A binding site made of a chain terminus, a glycine-rich loop and a short stretch of strand poses an awkward chemical problem. Much of its surface is backbone or polar side chain, and a binder must compensate for the water it displaces from both. The target here, a bacterial DUF1883 domain-containing protein, presented such a site to an antibody Fv. No measurements enter this account: every structure and every effect on binding was predicted.

Target sequence: MQHIHAREWLDAGNRVRVDCDHQCNVLVMDDHNYSLYRRGQSFRHFGGFFKRLPAVVSVPNGGNWNTVIDLGGGRANIRYAINYLN

Starting Fv: VH: QVQLVESGGGVVRPGRSLRLSCAASGFTFSDYNMNWVRQAPGKGLEWVAYISSSFNVKYYRDSVKGRFTISRDDSKNTLYLQMNSLRTEDTAVYYCARDNLVITPDNFAYMVMDVWGLGTTVTVSS VL: DIVMTQSPLSLSVTPGEPASISCRSSQSLLKNKVYNLLDWYLQKPGHSPQLLIYLASNRFSGVPDRFSGSGSGTEYTLKISRVEAEDVGVYYCMQNLDIKDTFGQGTKLEIK

This is the structural model for those sequences.
């Protein structure tokens, strides 16, 4: 599954801001769920599909969080940015 | 070693069907979007079809839409092209090609066809 | 569809000399005011195509630095600073702006 991926340590209540020039899925998940995502298995995440960007997704607890941007199989070349907010 | 090998080409009359296969090895096939590209004898390259690695999203060139079906079986690491109602203008060498994601330093996510198969020949003649 | 037009269609070059291939698109390939969505492929005799240049000017992994790409909007150029025998083949530009990729008609490079 081809996607954009960033991993970052975040504290509880930190937010992930994603800017993208195309509607997309913005998913935020822990390491376990990221491994499930990569295998095409059922996984848990925050975020979802964003028709309008930017997307802002909060994390509930401290840890390493994985942000995924994917197009649901769509064929597009996209400009993006991932930023972390306190 | 990353490799793509096509098969299933042959000589058929117009109106008949063929199914092409593309066997992938040396990489995790289920992670990659795939394409078919063809080349008529003595002519240039022509993109034919695309299939996503997940969500089963497909695109076709207009001249084959409704006649050709791209599909994949990730358990067999194999890409397929079902070609129905073949015409003489479908005569070509057919290549499968892998899309690969390249990310620029300034965060532009760009897809390129980085690995191509060896090709299989389809001849449609009366 | 976006029409890609290459010139020349055939080119004969003495080893060690430069070569230049032009590609024109029927509409601008510029995205986000910065990215030119134009790729170059080489098909050596008896082989399948291989990627050379992406985004107009970026060399793909393993491509010698004698290959360079330039251009913007509707006009693009591939240059080979010193042609070698292994550079023989047909060069294709391809637009990657539209979902449906389209190629130029190809430029055959031969050694004199």
């Amino acid at each position: 599954m081809q996607h954009i991926h960033a991993r970052e340590w975040l504290d509880a209540g930190n937010r992930v801001r994603v800017d993208c020039d195309h509607q997309c899925n913005v998913l935020v998940m822990d390491d376990h769920n990221y491994s499930l995502y990569r295998r095409g298995q059922s996984f848990r995440h925050f975020g979802g599909f964003f028709k309008r960007l930017p997307a802002v997704v909060s994390v509930p607890n401290g840890g390493n969080w994985n942000t995924v941007i994917d197009l649901g199989g769509g064929r597009a070349n996209i400009r993006y940015a991932i930023n972390y907010l306190n | 070693q990353v490799q793509l090998v096509e098969s299933g080409g042959g000589v058929v009359r117009p109106g008949r069907s063929l199914r092409l296969s593309c066997a992938a090895s040396g990489f995790t096939f289920s992670d990659y979007n795939m394409n078919w590209v063809r080349q008529a004898p003595g002519k240039g390259l022509e993109w034919v079809a695309y299939i996503s690695s997940s969500f089963n999203v497909k695109y076709y060139r207009d001249s084959v839409k409704g006649r050709f079906t791209i599909s994949r079986d990730d358990s067999k690491n194999t890409l397929y092209l079902q070609m129905n109602s073949l015409r003489t203008e479908d005569t070509a060498v057919y290549y499968c090609a892998r899309d690969n994601l390249v990310i620029t330093p300034d965060n532009f996510a760009y897809m390129v066809m980085d690995v191509w198969g060896l090709g299989t020949t389809v001849t449609v003649s009366s | 569809d976006i029409v890609m037009t290459q010139s020349p269609l055939s080119l004969s070059v003495t080893p060690g000399e430069p070569a230049s291939i032009s590609c024109r698109s029927s509409q601008s390939l510029l995205k986000n005011k910065v990215y030119n969505l134009l790729d170059w492929y080489l098909q050596k005799p008896g082989h399948s195509p291989q990627l050379l240049i992406y985004l107009a000017s970026n060399r793909f992994s393993g491509v010698p630095d004698r290959f360079s790409g330039s251009g913007s909007g509707t006009e693009y150029t591939l240059k080979i600073s010193r042609v070698e025998a292994e550079d023989v083949g047909v060069y294709y530009c391809m637009q990657n702006l539209d979902i449906k990729d389209t190629f130029g008609q190809g430029t055959k490079l031969e050694i004199k």

Binder residues carry H: or L: for the heavy or light chain and are numbered sequentially along each chain; target residues have no prefix. Each mutant was made from, and compared with, the best design so far, called the reference.

## Mutant 1

H:F55W improved predicted binding over the starting design. The original Fv could not be placed reliably on the target, whereas the mutant settled with H:Trp55, in CDR-H2, against Gly72 and Gly73. Glycines leave their backbone accessible, and the broad indole plausibly covered it better than a phenyl ring could. This mutant became the reference.

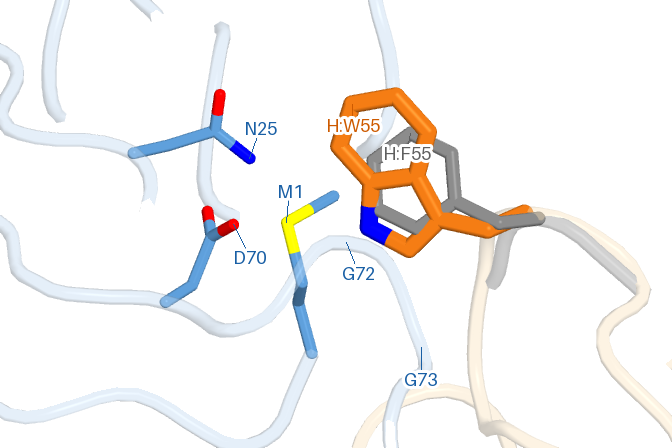
H:F55W near Gly72 and Gly73, with the old side chain gray, the new one orange and target residues blue. Here and below, any dashes link polar atoms that lie close in one sampled model; only those that persist from model to model count as bonds in the text.

## Mutant 2

In the model, H:N33Q left the binder about as adherent as the reference. H:Asn33 in CDR-H1 had rested against Gln2, which the longer glutamine only grazed, and a salt bridge between H:Asp31 and Arg38 disappeared. Neither contact seemed to matter much. The mutation was not kept.

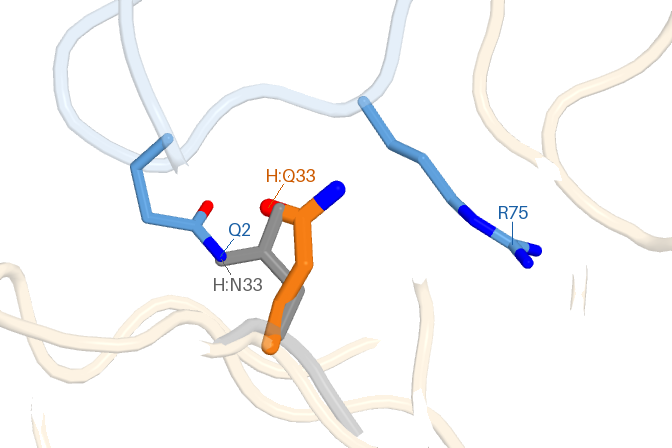
H:N33Q beside target Gln2 and Arg75.

## Mutant 3

The variant combining H:N100S, H:N107G and H:M111W, all in CDR-H3, was predicted to bind better. H:Trp111 retained the methionine's packing against Gln2 and its backbone hydrogen bond to Asn77, while adding contact with Arg75 and a hydrogen bond to the Ala76 backbone. H:Gly107 gave up packing against Tyr80 but kept the backbone pairing with it and gained a backbone hydrogen bond to Arg79. H:Ser100, like its predecessor, only brushed Gln2.

Elsewhere, H:Tyr32 and H:Leu101 engaged Gln2, while H:Asn35 and H:Tyr59 lost interactions with Arg75 and H:Asp31 lost its bridge to Arg38. The tryptophan offered an attractive explanation, but this comparison could not apportion the credit. All three mutations were carried forward.

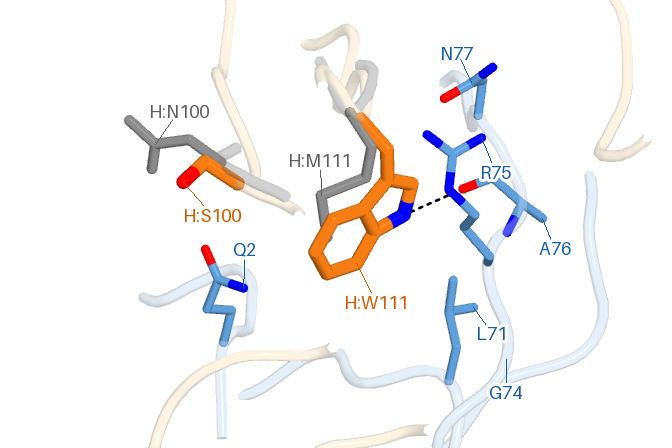
H:M111W and H:N100S with target Gln2, Arg75, Ala76 and Asn77.

## Mutant 4

With H:V57T, the computed grip on the target was about the same. Valine and threonine have similar branched shapes, and both lay against Gly73 from CDR-H2, suggesting that a hydroxyl was tolerated there. L:Tyr35 lost its packing against Arg79 without evident cost. The reference stood.

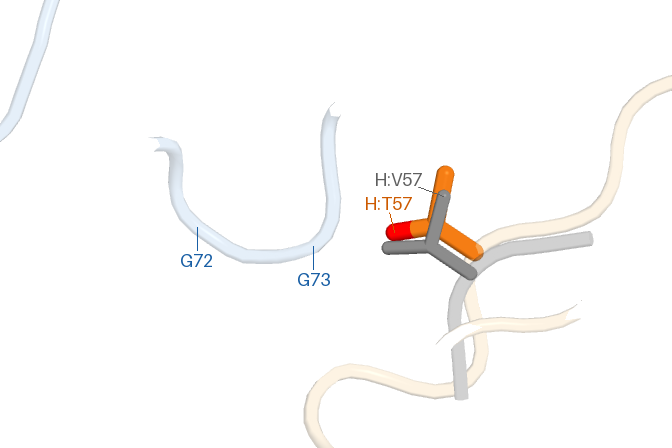
H:V57T next to target Gly72 and Gly73.

## Mutant 5

Once the binder took on H:G107R, its predicted engagement was severely impaired. The glycine backbone had hydrogen-bonded to Arg79 and Tyr80; with arginine, no reliable complex emerged. Crowding or repulsion near Arg79 might have been responsible, since the smaller, neutral asparagine had fitted here earlier. Glycine was retained.

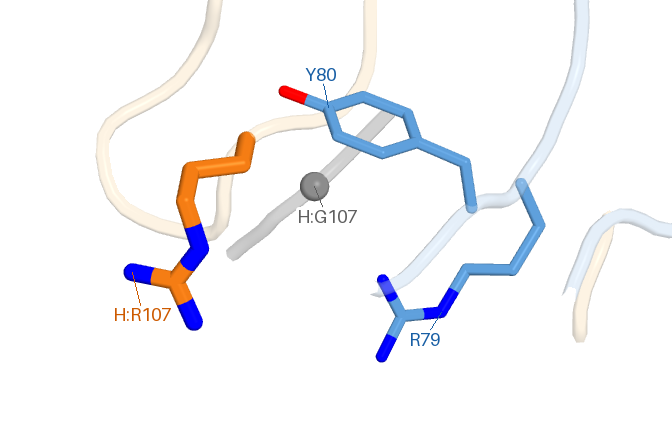
H:G107R overlaid on the reference pose, with target Arg79 and Tyr80.

## Mutant 6

Modelled binding after H:W111H deteriorated sharply. The tryptophan had spanned Gln2 and Arg75 and hydrogen-bonded to the Ala76 backbone, but the histidine mutant had no well-defined placement. Although histidine is also aromatic, its ring was probably too small and polar for this space. The mutation was discarded.

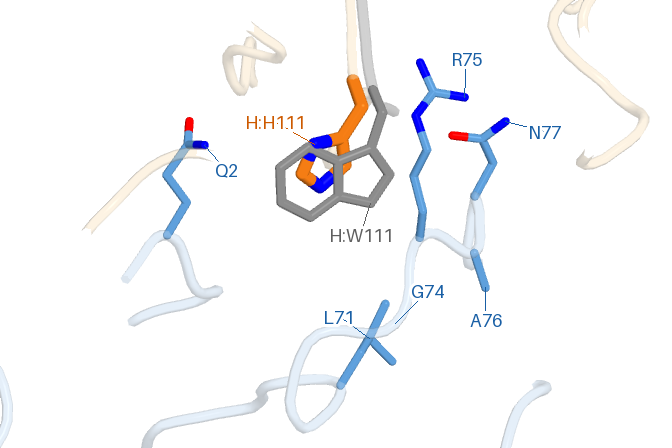
H:W111H overlaid on the reference pose, among target Gln2, Arg75, Ala76 and Asn77.

## Mutant 7

H:D99I held predicted binding steady against the reference. This CDR-H3 position kept its backbone hydrogen bond to Gln2 but lost both its salt bridge and its packing with Arg75. Burying a carboxylate costs hydration energy, so the ion pair may have yielded little net benefit. H:Asp99 stayed.

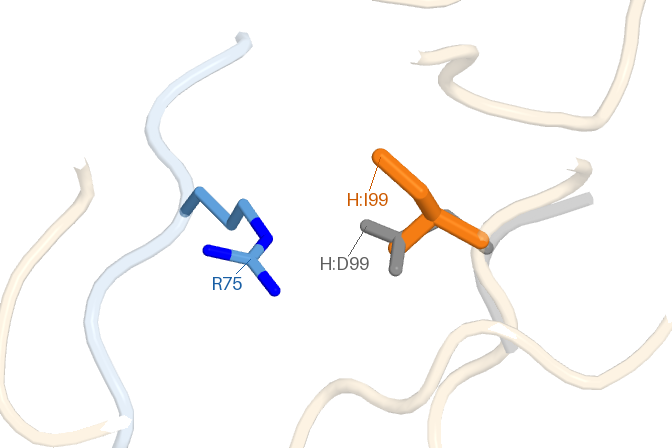
H:D99I beside target Arg75.

## Mutant 8

H:W111N made the binder far less adherent in the model. The indole's contacts around Gln2 and Arg75 gave way to a complex too uncertain to interpret. Methionine and tryptophan had each supported a defined complex, whereas histidine and asparagine had not, which pointed to a need for nonpolar bulk. The reference was unchanged.

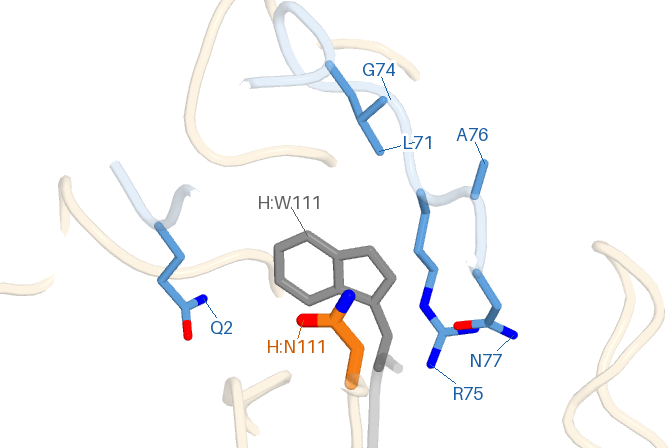
H:W111N overlaid on the reference pose, with target Gln2, Leu71, Arg75 and Asn77.

## Mutant 9

The H:Y50T variant was predicted to bind much worse. H:Tyr50 in CDR-H2 had hydrogen-bonded to the Gly73 backbone while lying against Arg75. Threonine also carries a hydroxyl, but presumably lacked the reach for either role, and the mutant found no convincing orientation on the target. Tyrosine was kept.

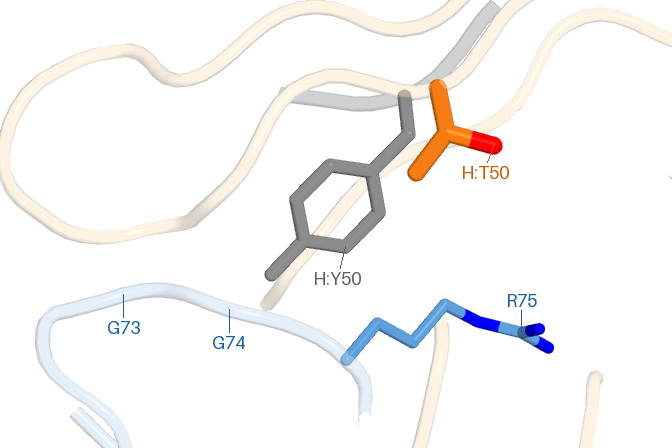
H:Y50T with target Gly73, Gly74 and Arg75.

## Mutant 10

With H:S54V, the binder was expected to grip the target better. The serine in CDR-H2 had only skimmed Met1 and Gly73, whereas valine packed against Met1. Pairing a small hydrophobic side chain with methionine apparently outweighed the loss of contact between L:Tyr35 and Arg79. This mutant became the reference.

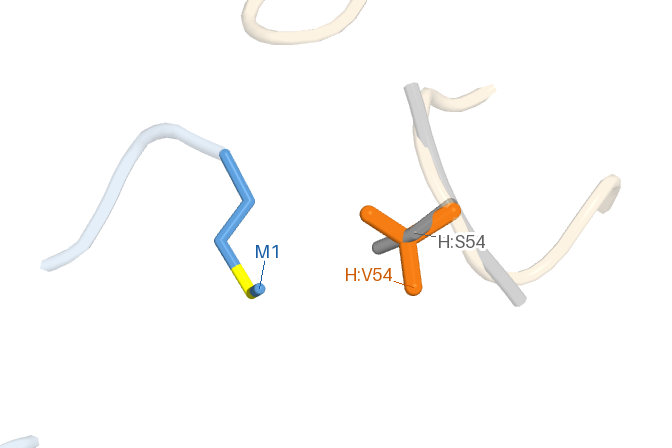
H:S54V beside target Met1.

## Mutant 11

When the binder acquired L:N96S, its computed engagement was impaired. L:Asn96 in CDR-L3 had hydrogen-bonded to Arg75 and, through its backbone, to Asn77. Serine preserved only the backbone interaction, probably because it was too short to reach the arginine. Renewed packing of L:Tyr35 against Arg79 did not compensate, and the mutation was dropped.

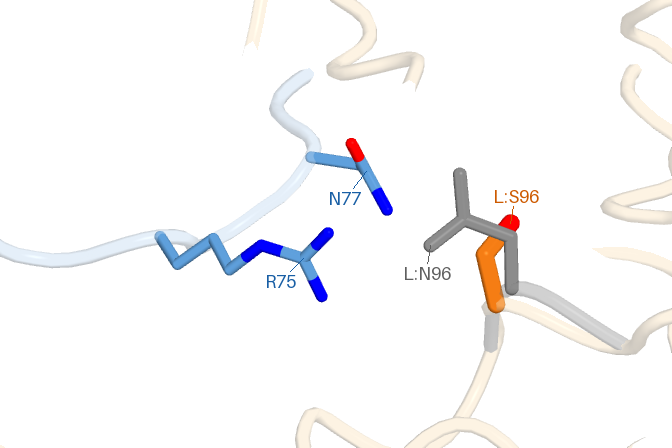
L:N96S with target Arg75 and Asn77.

## Mutant 12

Predicted binding after L:I99T remained comparable. The isoleucine in CDR-L3 had leaned on Arg75, which threonine scarcely reached. Evidently not every contact with this arginine carried equal weight. The reference kept its isoleucine.

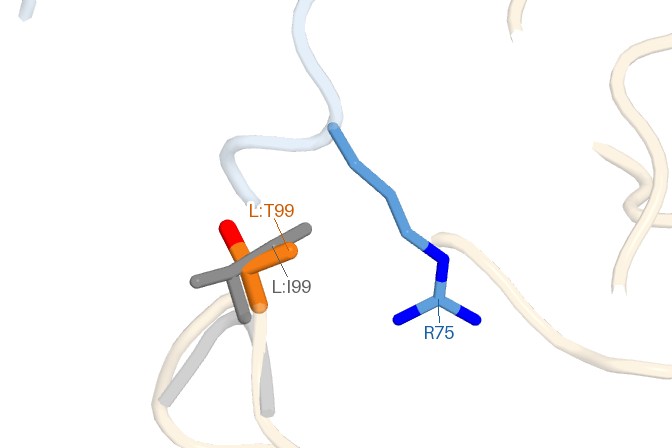
L:I99T next to target Arg75.

## Mutant 13

H:D31L, H:V57S and L:K31N together weakened predicted binding greatly. In the reference, H:Asp31 in CDR-H1 had hydrogen-bonded to the backbones of Met1 and Gln2, H:Val57 had covered Gly73, and L:Lys31 in CDR-L1 had formed a salt bridge with Asp21. The mutant could not be positioned with confidence. Any of the substitutions might have been responsible, and none was carried forward.

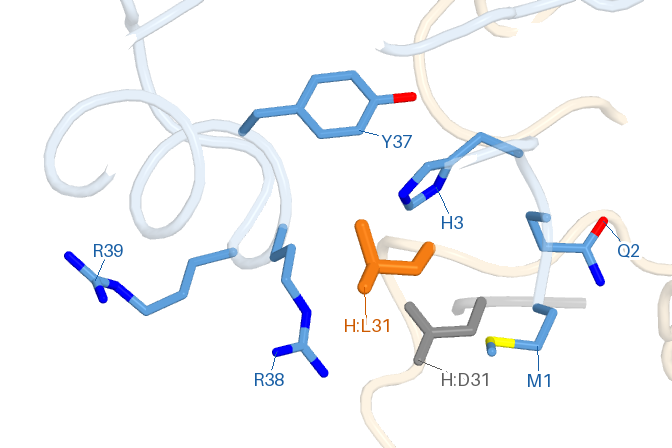
H:D31L near target Met1, Gln2, His3 and Arg38.

## Mutant 14

H:Y50E rendered the modelled binder much less adherent. Glutamate formed a salt bridge with Arg75 in place of the tyrosine's packing there and its hydrogen bond to Gly73. H:Asp106 and L:Tyr35 gained polar contacts with Arg79, as did L:Lys31 with Asn77, while H:Asp99 lost packing against Arg75 and L:Asn32 against Arg79. Taken with H:Y50T, the result suggested that neither a complementary charge nor a small hydroxyl-bearing side chain could replace the phenol ring. The reference stood.

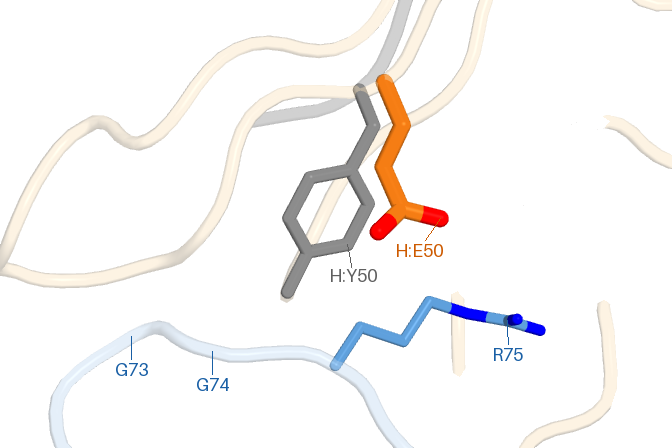
H:Y50E beside target Gly73, Gly74 and Arg75.

## Mutant 15

The L:N32D variant was predicted to bind about equally well. L:Asn32 in CDR-L1 had hydrogen-bonded to Asp21 and rested against Arg79; aspartate instead put a negative charge near Asp21. H:Trp55 gained contact with Met1, but the contacts did not clearly explain why the repulsion was tolerated. The mutation was not adopted.

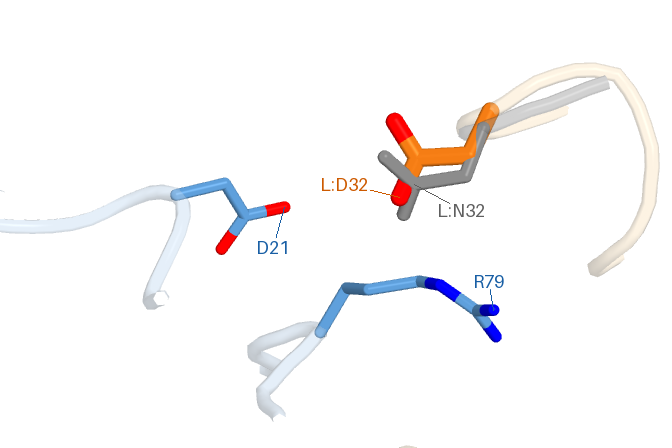
L:N32D with target Asp21 and Arg79.

## Mutant 16

With H:G107E, the computed grip was worse. Glutamate preserved the backbone pairing with Tyr80 and added packing against it, while Arg79 gained a hydrogen bond from L:Tyr35 and lost packing with L:Asn32. These exchanges did not account for the decline. Since arginine had also fared poorly, long charged side chains of either sign seemed ill suited to this close backbone approach. Glycine remained.

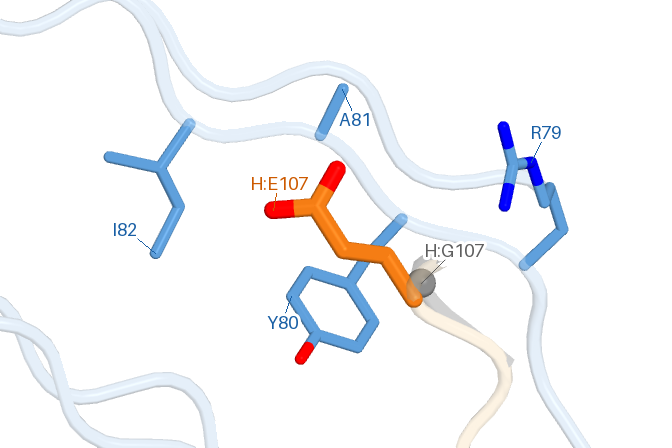
H:G107E alongside target Arg79, Tyr80, Ala81 and Ile82.

## Mutant 17

Once the binder took on L:D101L, its predicted engagement was greatly enhanced. The aspartate in CDR-L3 had formed a salt bridge with Arg75, and leucine packed against that residue instead. New hydrogen bonds joined the H:Trp111 backbone to Arg75 and L:Asn96 to Asn77, although H:Trp55 lost packing against Gly73 and H:Asp99 against Arg75.

Arginine offers methylene groups and a flat face as well as a charge. With H:Asp99 already supplying a counterion, a nonpolar neighbor may have been cheaper to bury than another carboxylate. This mutant became the reference.

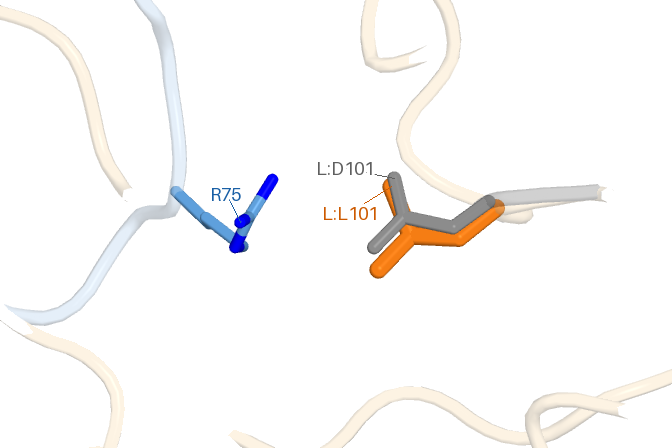
L:D101L beside target Arg75.

## Mutant 18

Modelled binding after H:S52R, H:Y59L and H:S100T deteriorated. In CDR-H2, H:Arg52 exchanged the serine's packing against Gly73 for a salt bridge with Asp70, and H:Leu59 stayed as marginal to Gly74 and Arg75 as the tyrosine had been. H:Thr100 turned a glancing contact with Gln2 into a hydrogen bond, but H:Tyr50 lost its bond to the Gly73 backbone. A disturbed fit around Gly73 was a plausible cause, though no single mutation could be blamed. The set was rejected.

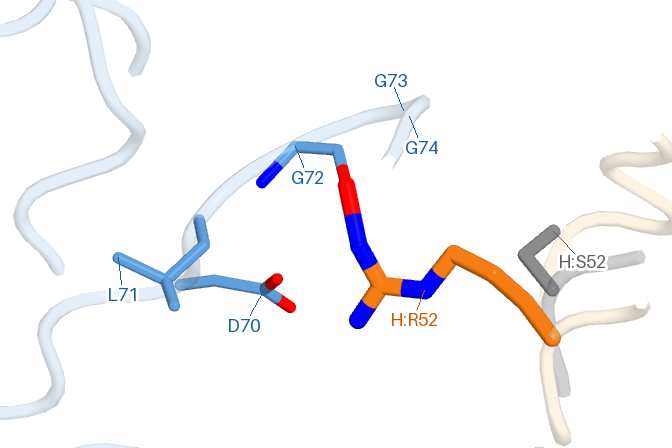
H:S52R near target Asp70, Gly72, Gly73 and Gly74.

## The resulting design

The best design overall was mutant 17, which carried H:S54V, H:F55W, H:N100S, H:N107G, H:M111W and L:D101L. It was predicted to bind far better than the starting Fv, through a confidently modelled interface.

Final Fv: VH: QVQLVESGGGVVRPGRSLRLSCAASGFTFSDYNMNWVRQAPGKGLEWVAYISSVWNVKYYRDSVKGRFTISRDDSKNTLYLQMNSLRTEDTAVYYCARDSLVITPDGFAYWVMDVWGLGTTVTVSS VL: DIVMTQSPLSLSVTPGEPASISCRSSQSLLKNKVYNLLDWYLQKPGHSPQLLIYLASNRFSGVPDRFSGSGSGTEYTLKISRVEAEDVGVYYCMQNLDIKLTFGQGTKLEIK

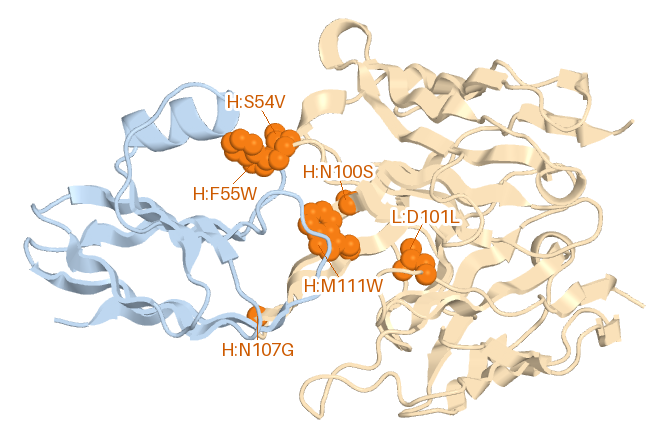
The whole final complex, with the target pale blue, the binder pale orange and side chains that differ from the start as orange spheres.

The predictions favored surrounding Arg75 with aromatic and aliphatic side chains, namely H:Tyr50, H:Trp111 and L:Leu101, supported by a hydrogen-bonding amide at L:Asn96. They also favored a broad ring at H:Trp55 against the glycine loop and a small hydrophobic residue at H:Val54 against Met1. In the preferred model, H:Gly107 and H:Ala109 paired with the backbone of Tyr80 and Ile78, while H:Asp31 and L:Lys31 held the target's amino terminus and Asp21, although these last two binder residues were never varied alone.

The changes to avoid were smaller polar replacements for H:Tyr50 or H:Trp111, a shorter side chain at L:Asn96, and long charged residues at H:Gly107. Extra salt bridges were a poor guide to predicted binding, which depended more on close packing combined with hydrogen bonds to the target's backbone.